Researcher: Which surface does the minibinder cover on this target, a bacterial transcription factor with a LuxR-like autoinducer-binding domain?

The target sequence is: MLIRLSSQAVPKDIHHKLDSFFQDLKAVGISYIGHGVVSNEGNHTGYFSNEEWGEFYVQNQYFFAEPILENYQQKQIDLISWEKVEGKNAIAHARNACTKIVSGMTICKKDEDFNTFFNLGFDKDVNLAEFIFLKRDLLLAYFKIFNSCHLLWRKGKGY

The 76-residue starting binder is: MTKLERAIAEAIKELNELRKEEKDNYQVAIEVVFAGLFKSETDEELEEFTRRLVKVLRRRHEIGSGEFVRELKALV

Backbone model:
């Protein structure tokens, strides 16, 4: 069996658009965004709004050890708070040591050909119930825009 | 405050108390909140979902944890 897992940076124009969306999200208290798409074949593409953390994450192959991948269910869409998983893994400790990101959540979407992970991080303890209710419209809009950018990238790549 | 804003404030208050009481049930509730909010297309649908959520949250002390989780999941 071949190990097919590989990591690719998103194209420059998509990276730039995501950076722009991140600036808008910073105004509402989001200090980090990340995105992962994993094909059924194990190839993955990542975006990290924190380049230093992204480089460290890739160098240490943390994708293979991600507890979020072990915790998501076979739902079309799912949300996992990092509080649920953070006390259980070295990745959370490494993130806290390398960054000021101390809390967050991951939205997981399962599709026929791939899984999509949408990460939001905060530099303080955030009440997620409060955030989801009060920033609902922005969160839903960003999720749609983020997914849209990725779909355009995929069509260009032929996936 | 609008009726919707009042319902949201009540939901947040109950969720904050649940977080202090039982983390596993709080995580289920947050997942249900996201699903319900994601499905709601109008302020009226959001208010309806939120009021149903508040009723279930307030019952958590009257019913067992398993029944509470089932009622939460039934909201969506």
């Amino acid at each position: 069996m071949l190990i097919r897992l590989s990591s690719q940076a998103v194209p420059k124009d998509i990276h730039h658009k995501l950076d722009s969306f991140f600036q808008d999200l910073k105004a509402v208290g989001i200090s980090y965004i990340g995105h992962g798409v994993v094909s059924n074949e194990g190839n993955h593409t990542g975006y990290f709004s924190n380049e230093e953390w992204g480089e460290f994450y890739v160098q240490n192959q943390y994708f293979f050890a991600e507890p979020i991948l072990e915790n998501y269910q076979q739902k079309q869409i799912d949300l996992i708070s990092w509080e649920k998983v953070e006390g259980k893994n070295a990745i959370a400790h490494a993130r806290n040591a390398c960054t000021k990101i101390v809390s967050g959540m991951t939205i997981c979407k399962k599709d026929e050909d791939f899984n999509t992970f949408f990460n939001l991080g905060f530099d303080k303890d955030v009440n997620l119930a409060e955030f989801i209710f009060l920033k609902r419209d922005l969160l839903l809009a960003y999720f749609k825009i983020f997914n849209s950018c990725h779909l355009l990238w995929r069509k260009g790549k032929g996936y | 405050m609008t009726k919707l804003e009042r319902a949201i404030a009540e939901a947040i208050k109950e969720l904050n108390e649940l977080r202090k009481e039982e983390k596993d049930n709080y995580q289920v509730a947050i997942e249900v909140v996201f699903a319900g909010l994601f499905k709601s297309e109008t302020d009226e649908e959001l208010e309806e979902f939120t009021r149903r959520l508040v009723k279930v949250l307030r019952r958590r002390h009257e019913i067992g944890s398993g029944e509470f989780v089932r009622e939460l999941k039934a909201l969506v």

Modeller: It covers a hydrophobic patch of helices and strands, bordered by polar and charged residues. Binder helices 1, 2 and 3 surround target Phe133, and helix 2 also reaches the target strand bearing Leu79 and Ser81. All structures and binding effects here are predictions, and experiments might show otherwise.

Researcher: The first mutant combines R19Q and F34Y. What do the original residues touch, and how does it fare?

Modeller: Binder Arg19 forms salt bridges with target Glu83 and Asp125, while Phe34 rests against target Ile77, Leu79 and Ile107. Predicted affinity falls, so the start remains the running best. Gln19 has no lasting contact, and Tyr34 shifts to target Leu79, Met105 and Ile132. Either the lost charge pairing or a hydroxyl in a greasy site could be responsible.

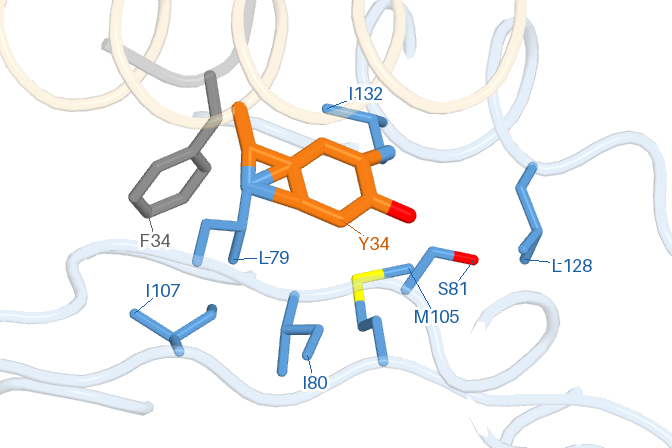
F34Y is shown near target Leu79, Met105 and Ile132, with the old side chain gray, the new one orange and target residues blue. Each close-up shows one of several predicted models, with close polar atoms joined by dashes; the discussion ignores those that don't recur across predictions.

Researcher: What about N16G?

Modeller: Binder Asn16 hydrogen-bonds to target Asn127. Predicted affinity is about the same, and the edit is not kept. Glycine makes no stable contact, which suggests that this bond contributes little.

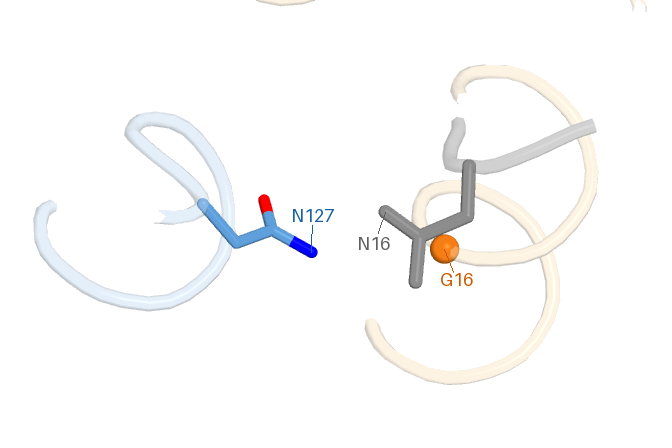
N16G is shown beside target Asn127.

Researcher: And lengthening a side chain with V33L?

Modeller: Binder Val33 leans on target Phe133. The edit is computed to be neutral and is left behind. Leucine also reaches target Ala129 and Ile132, but binder Leu53 loses Phe133, so gain and loss may cancel.

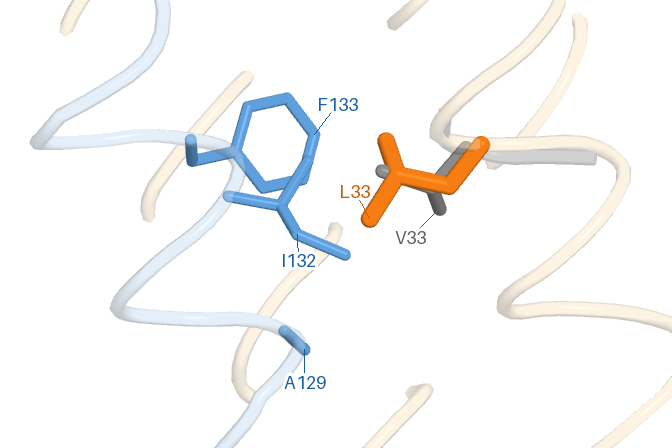
V33L appears with target Ala129, Ile132 and Phe133.

Researcher: How does F34M with L46D do?

Modeller: Binder Phe34 touches target Ile77, Leu79 and Ile107, and Leu46 lies against target Arg136. Predicted affinity holds level, so the running best stands. Met34 meets target Leu79, Met105 and Ile132, and Asp46 forms a salt bridge with Arg136. Both edits could be neutral, or they could offset each other.

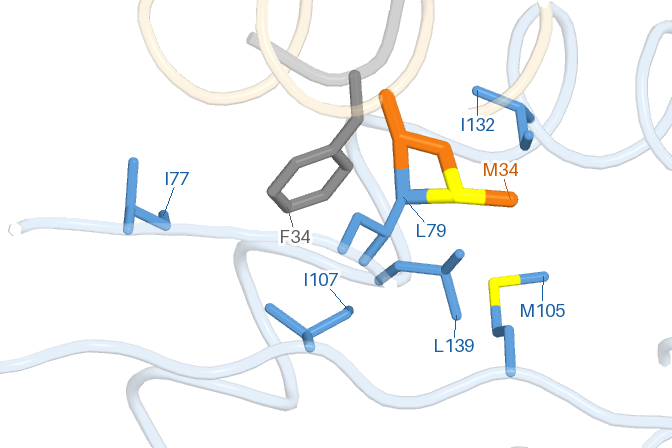
F34M is drawn among target Leu79, Met105 and Ile132.

Researcher: What happens with L37M?

Modeller: Binder Leu37 nestles against target Ile132, Phe133 and Arg136, with a backbone hydrogen bond to that arginine. There is little change in predicted affinity, and leucine stays. Methionine keeps Ile132 and Arg136 but loses Phe133 and the bond; a flexible hydrophobic chain seems an adequate substitute.

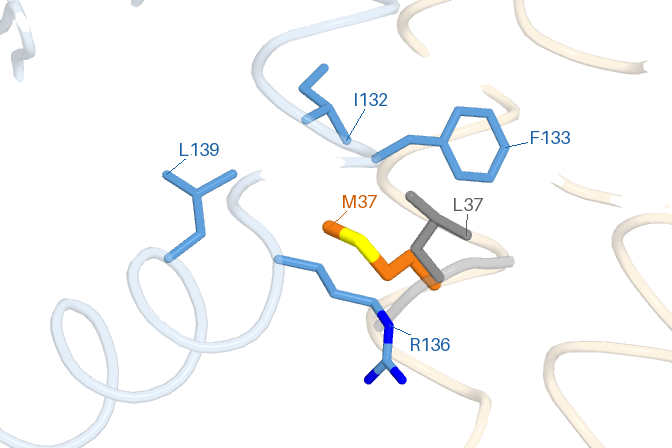
L37M is shown with target Ile132, Phe133 and Arg136.

Researcher: And L37Y, replacing the same leucine?

Modeller: That edit is computed to be unfavorable. Tyrosine retains target Phe133, Arg136 and the backbone bond but loses Ile132. Its rigid ring probably fits less well than leucine or methionine.

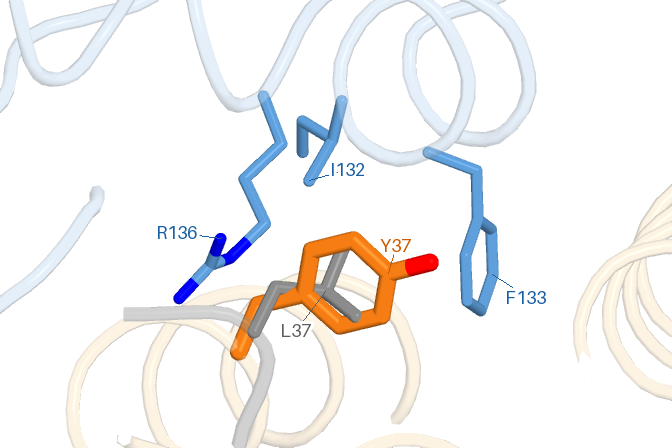
L37Y is drawn beside target Ile132, Phe133 and Arg136.

Researcher: What does F38D with T50V do?

Modeller: Binder Phe38 contacts target Leu140 and Phe143, and Thr50 contacts target Phe133. Predicted affinity falls. Asp38 keeps only Leu140, and Val50 just grazes Phe133. A short carboxylate may cover this hydrophobic spot poorly, though either edit could contribute.

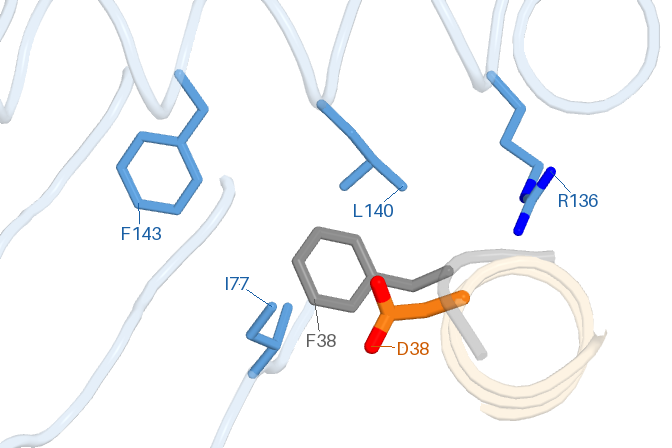
F38D appears near target Leu140 and Phe143.

Researcher: Suppose T50V comes with L46F instead?

Modeller: Binder Thr50 and Leu46 touch target Phe133 and Arg136, respectively. The pair is computed to make little difference and is not kept. Phe46 spans both target residues, while Val50 barely reaches Phe133 and binder Leu37 and Leu53 lose it. Packing seems merely redistributed.

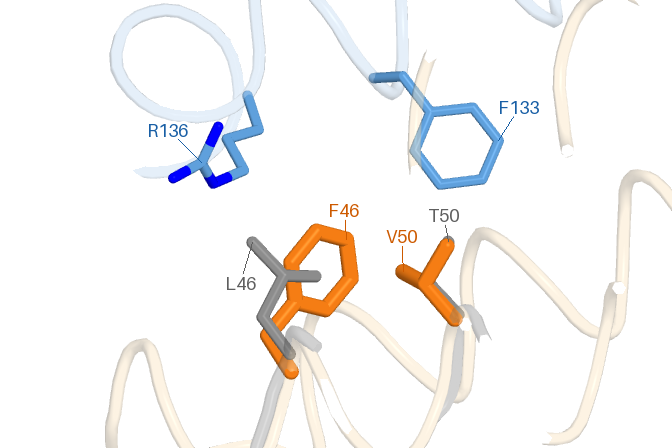
L46F and T50V are shown with target Phe133 and Arg136.

Researcher: How about E31S together with F38E?

Modeller: Binder Glu31 forms a salt bridge with target Lys84, and Phe38 covers target Leu140 and Phe143. Predicted affinity rises, making this mutant the running best. Ser31 hydrogen-bonds to target Asp78 and the Leu79 backbone, while Glu38 touches target Ile77, Leu140 and Phe143. Binder Asp24 takes over Lys84, and binder Gln27 gains a bond to the Leu79 backbone. Serine may let helix 2 settle against the strand, and glutamate offers more carbon for packing than aspartate, but neither edit can be credited alone.

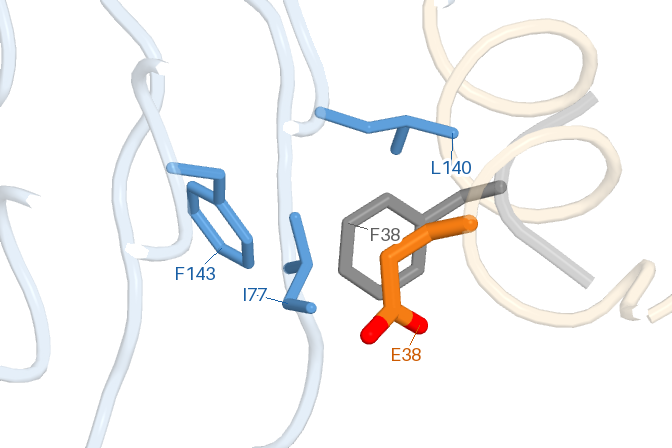
F38E is drawn with target Ile77, Leu140 and Phe143.

Researcher: On that background, what do Q27M and K73M do?

Modeller: Binder Gln27 hydrogen-bonds to the target backbone at Leu79 and Ser81 and touches Ile80 and Lys84; binder Lys73 has no regular partner. The pair is computed to be unfavorable. Met27 touches target Ser81 and Glu83, Met73 meets target Lys75, and binder Asp24 loses its salt bridge. Methionine cannot replace the amide's hydrogen bonds, which is a likely cost.

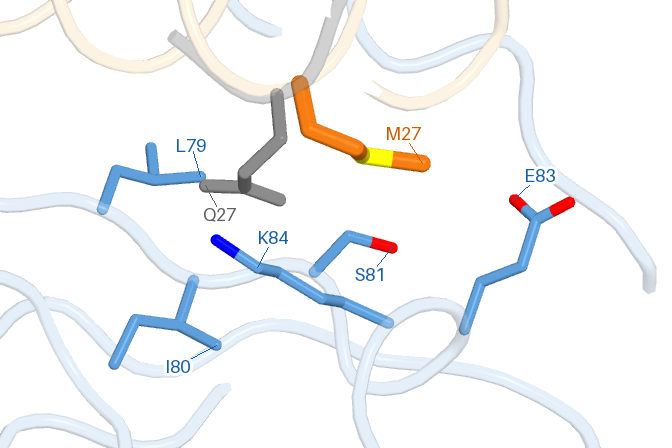
Q27M is shown near target Leu79, Ser81 and Glu83.

Researcher: What about S31V?

Modeller: Binder Ser31 bonds to target Asp78 and the Leu79 backbone. With valine, predicted affinity falls. It touches Leu79 but makes neither bond, so the hydroxyl appears to matter.

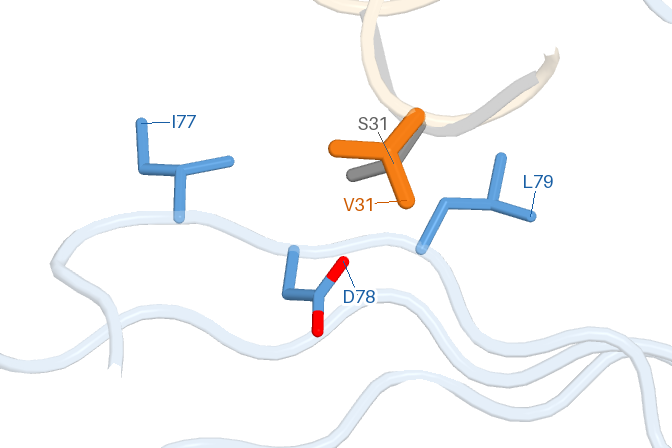
S31V appears beside target Asp78 and Leu79.

Researcher: And L15K with I30T?

Modeller: Binder Leu15 sits on target Ala129, while Ile30 brushes target Leu79, Leu128 and Ile132. Predicted affinity falls sharply. The mutant cannot be placed reliably, so its contacts are unknown. Adding charge and polarity to this hydrophobic region may disrupt the interface or the binder's fold.

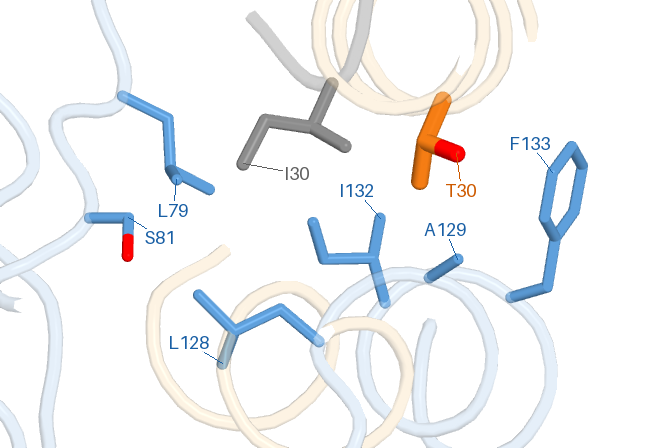
I30T, overlaid on the earlier design's pose, is shown near target Leu79, Leu128 and Ile132.

Researcher: How does A11L with Q27F fare?

Modeller: Binder Ala11 touches target Phe133, and Gln27 bonds to the target strand. This mutant is computed to be unfavorable. Leu11 still touches Phe133, and Phe27 lies on target Ser81, Glu83 and Lys84. Binder Asp24 loses its salt bridge and Ser31 its bond to target Leu79, suggesting that the ring disturbs the polar network.

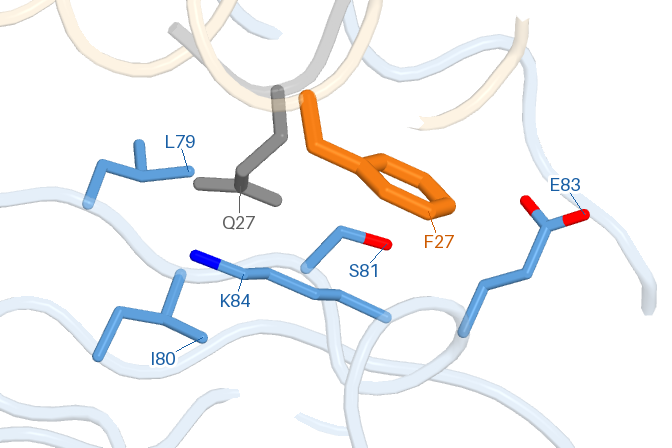
Q27F is drawn with target Ser81, Glu83 and Lys84.

Researcher: And Y26V with Q27L?

Modeller: Binder Tyr26 skims target Leu128 and Ala129, next to Gln27 and its bonds to the strand. Here predicted affinity falls steeply. Val26 has no persistent contact, Leu27 touches target Ser81 and Lys84, and the same Asp24 and Ser31 interactions disappear. Lost hydrogen bonds probably contribute, though the contacts do not explain the larger drop.

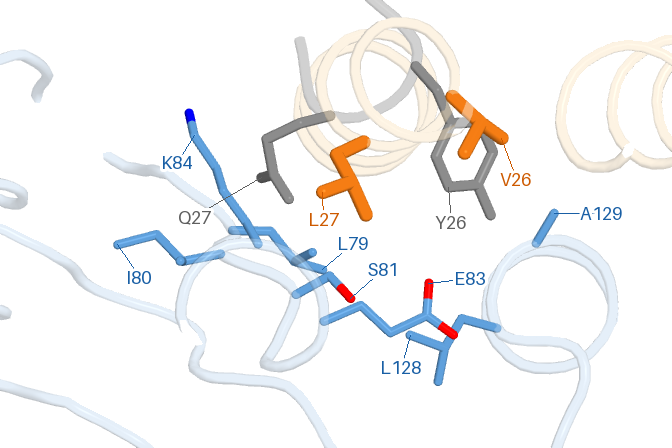
Q27L and Y26V appear with target Ser81, Lys84, Leu128 and Ala129.

Researcher: What does F34M do by itself?

Modeller: Binder Phe34 now contacts target Ile77, Leu79, Ile107 and Leu139. The edit is computed to be favorable and joins the running best. Met34 keeps Ile77, Leu79 and Ile107, trading Leu139 for Leu140. Binder Glu38 gains a salt bridge with target Lys109, Ala35 meets target Gln76, and Leu37 regains its backbone bond to target Arg136. A flexible chain may seat the helix better. The earlier neutral mutant includes L46D and lacks Ser31 and Glu38, which could explain the difference.

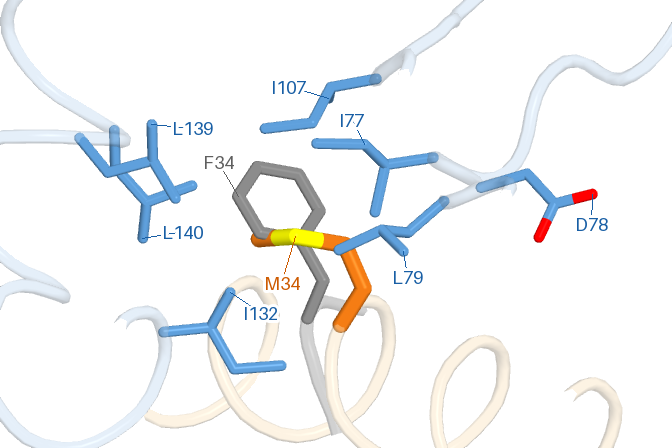
F34M is shown among target Ile77, Leu79, Ile107 and Leu140.

Researcher: What about K23R with S31N?

Modeller: Binder Lys23 pairs with target Glu83, and Ser31 bonds to target Asp78 and Leu79. The combination is computed to be strongly unfavorable. Arg23 keeps the salt bridge, and Asn31 keeps the Leu79 backbone bond but only touches Asp78. Asparagine may be too bulky, although these modest contact changes hardly account for so large an effect.

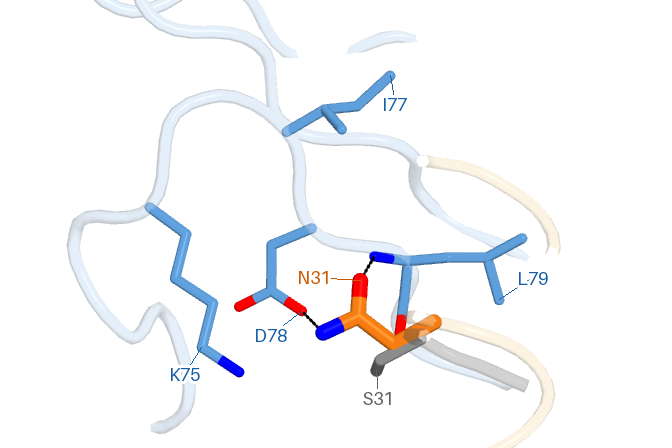
S31N is drawn beside target Asp78 and Leu79.

Researcher: And D24S with K39N?

Modeller: Binder Asp24 forms a salt bridge with target Lys84, and Lys39 hydrogen-bonds to target Gln76. Predicted affinity falls a long way, and no trustworthy binding geometry emerges. These residues may secure opposite ends of helix 2, but their separate roles are unresolved.

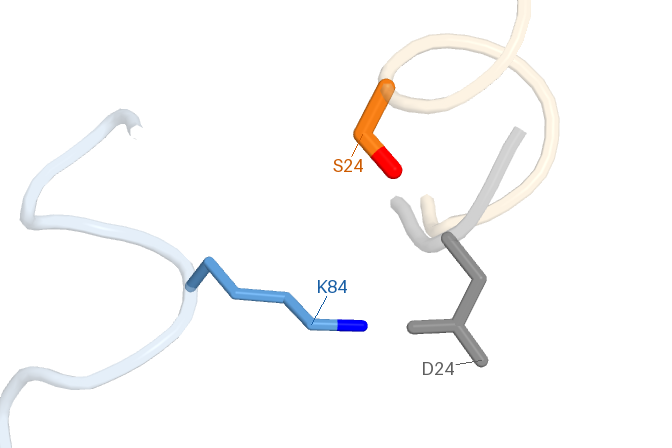
D24S, superimposed on the earlier design's pose, is shown with target Lys84.

Researcher: Which design is best overall?

Modeller: The one carrying E31S, F34M and F38E, with predicted affinity far above the start. Its sequence is: MTKLERAIAEAIKELNELRKEEKDNYQVAISVVMAGLEKSETDEELEEFTRRLVKVLRRRHEIGSGEFVRELKALV

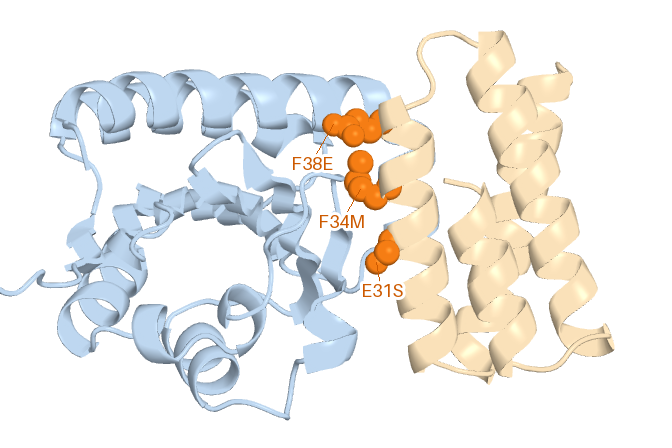
The final complex shows the target in pale blue and the binder in pale orange, with side chains that differ from the start as orange spheres.

Researcher: So what does this target want from a binder?

Modeller: The predictions favor a hydrophobic center with closely fitted polar edges. Binder Ile8, Ala11, Ile12, Val33, Leu37, Thr50 and Leu53 enclose target Phe133, and the larger residues tried there bring no predicted gain. Position 37 suits leucine or methionine over tyrosine. Position 34 does best with methionine, alongside Ser31 and a Glu38 long enough to reach target Lys109.

Along the target strand, the predictions favor hydrogen bonds from binder Gln27 and the small Ser31. Nearby, binder Arg19 and Lys23 complement target Glu83, and binder Asp24 complements target Lys84. They argue against hydrophobic residues at binder positions 27 and 31, polar ones at 15 and 30, and removing the charges at 19, 24 and 39, although most of that evidence comes from paired edits.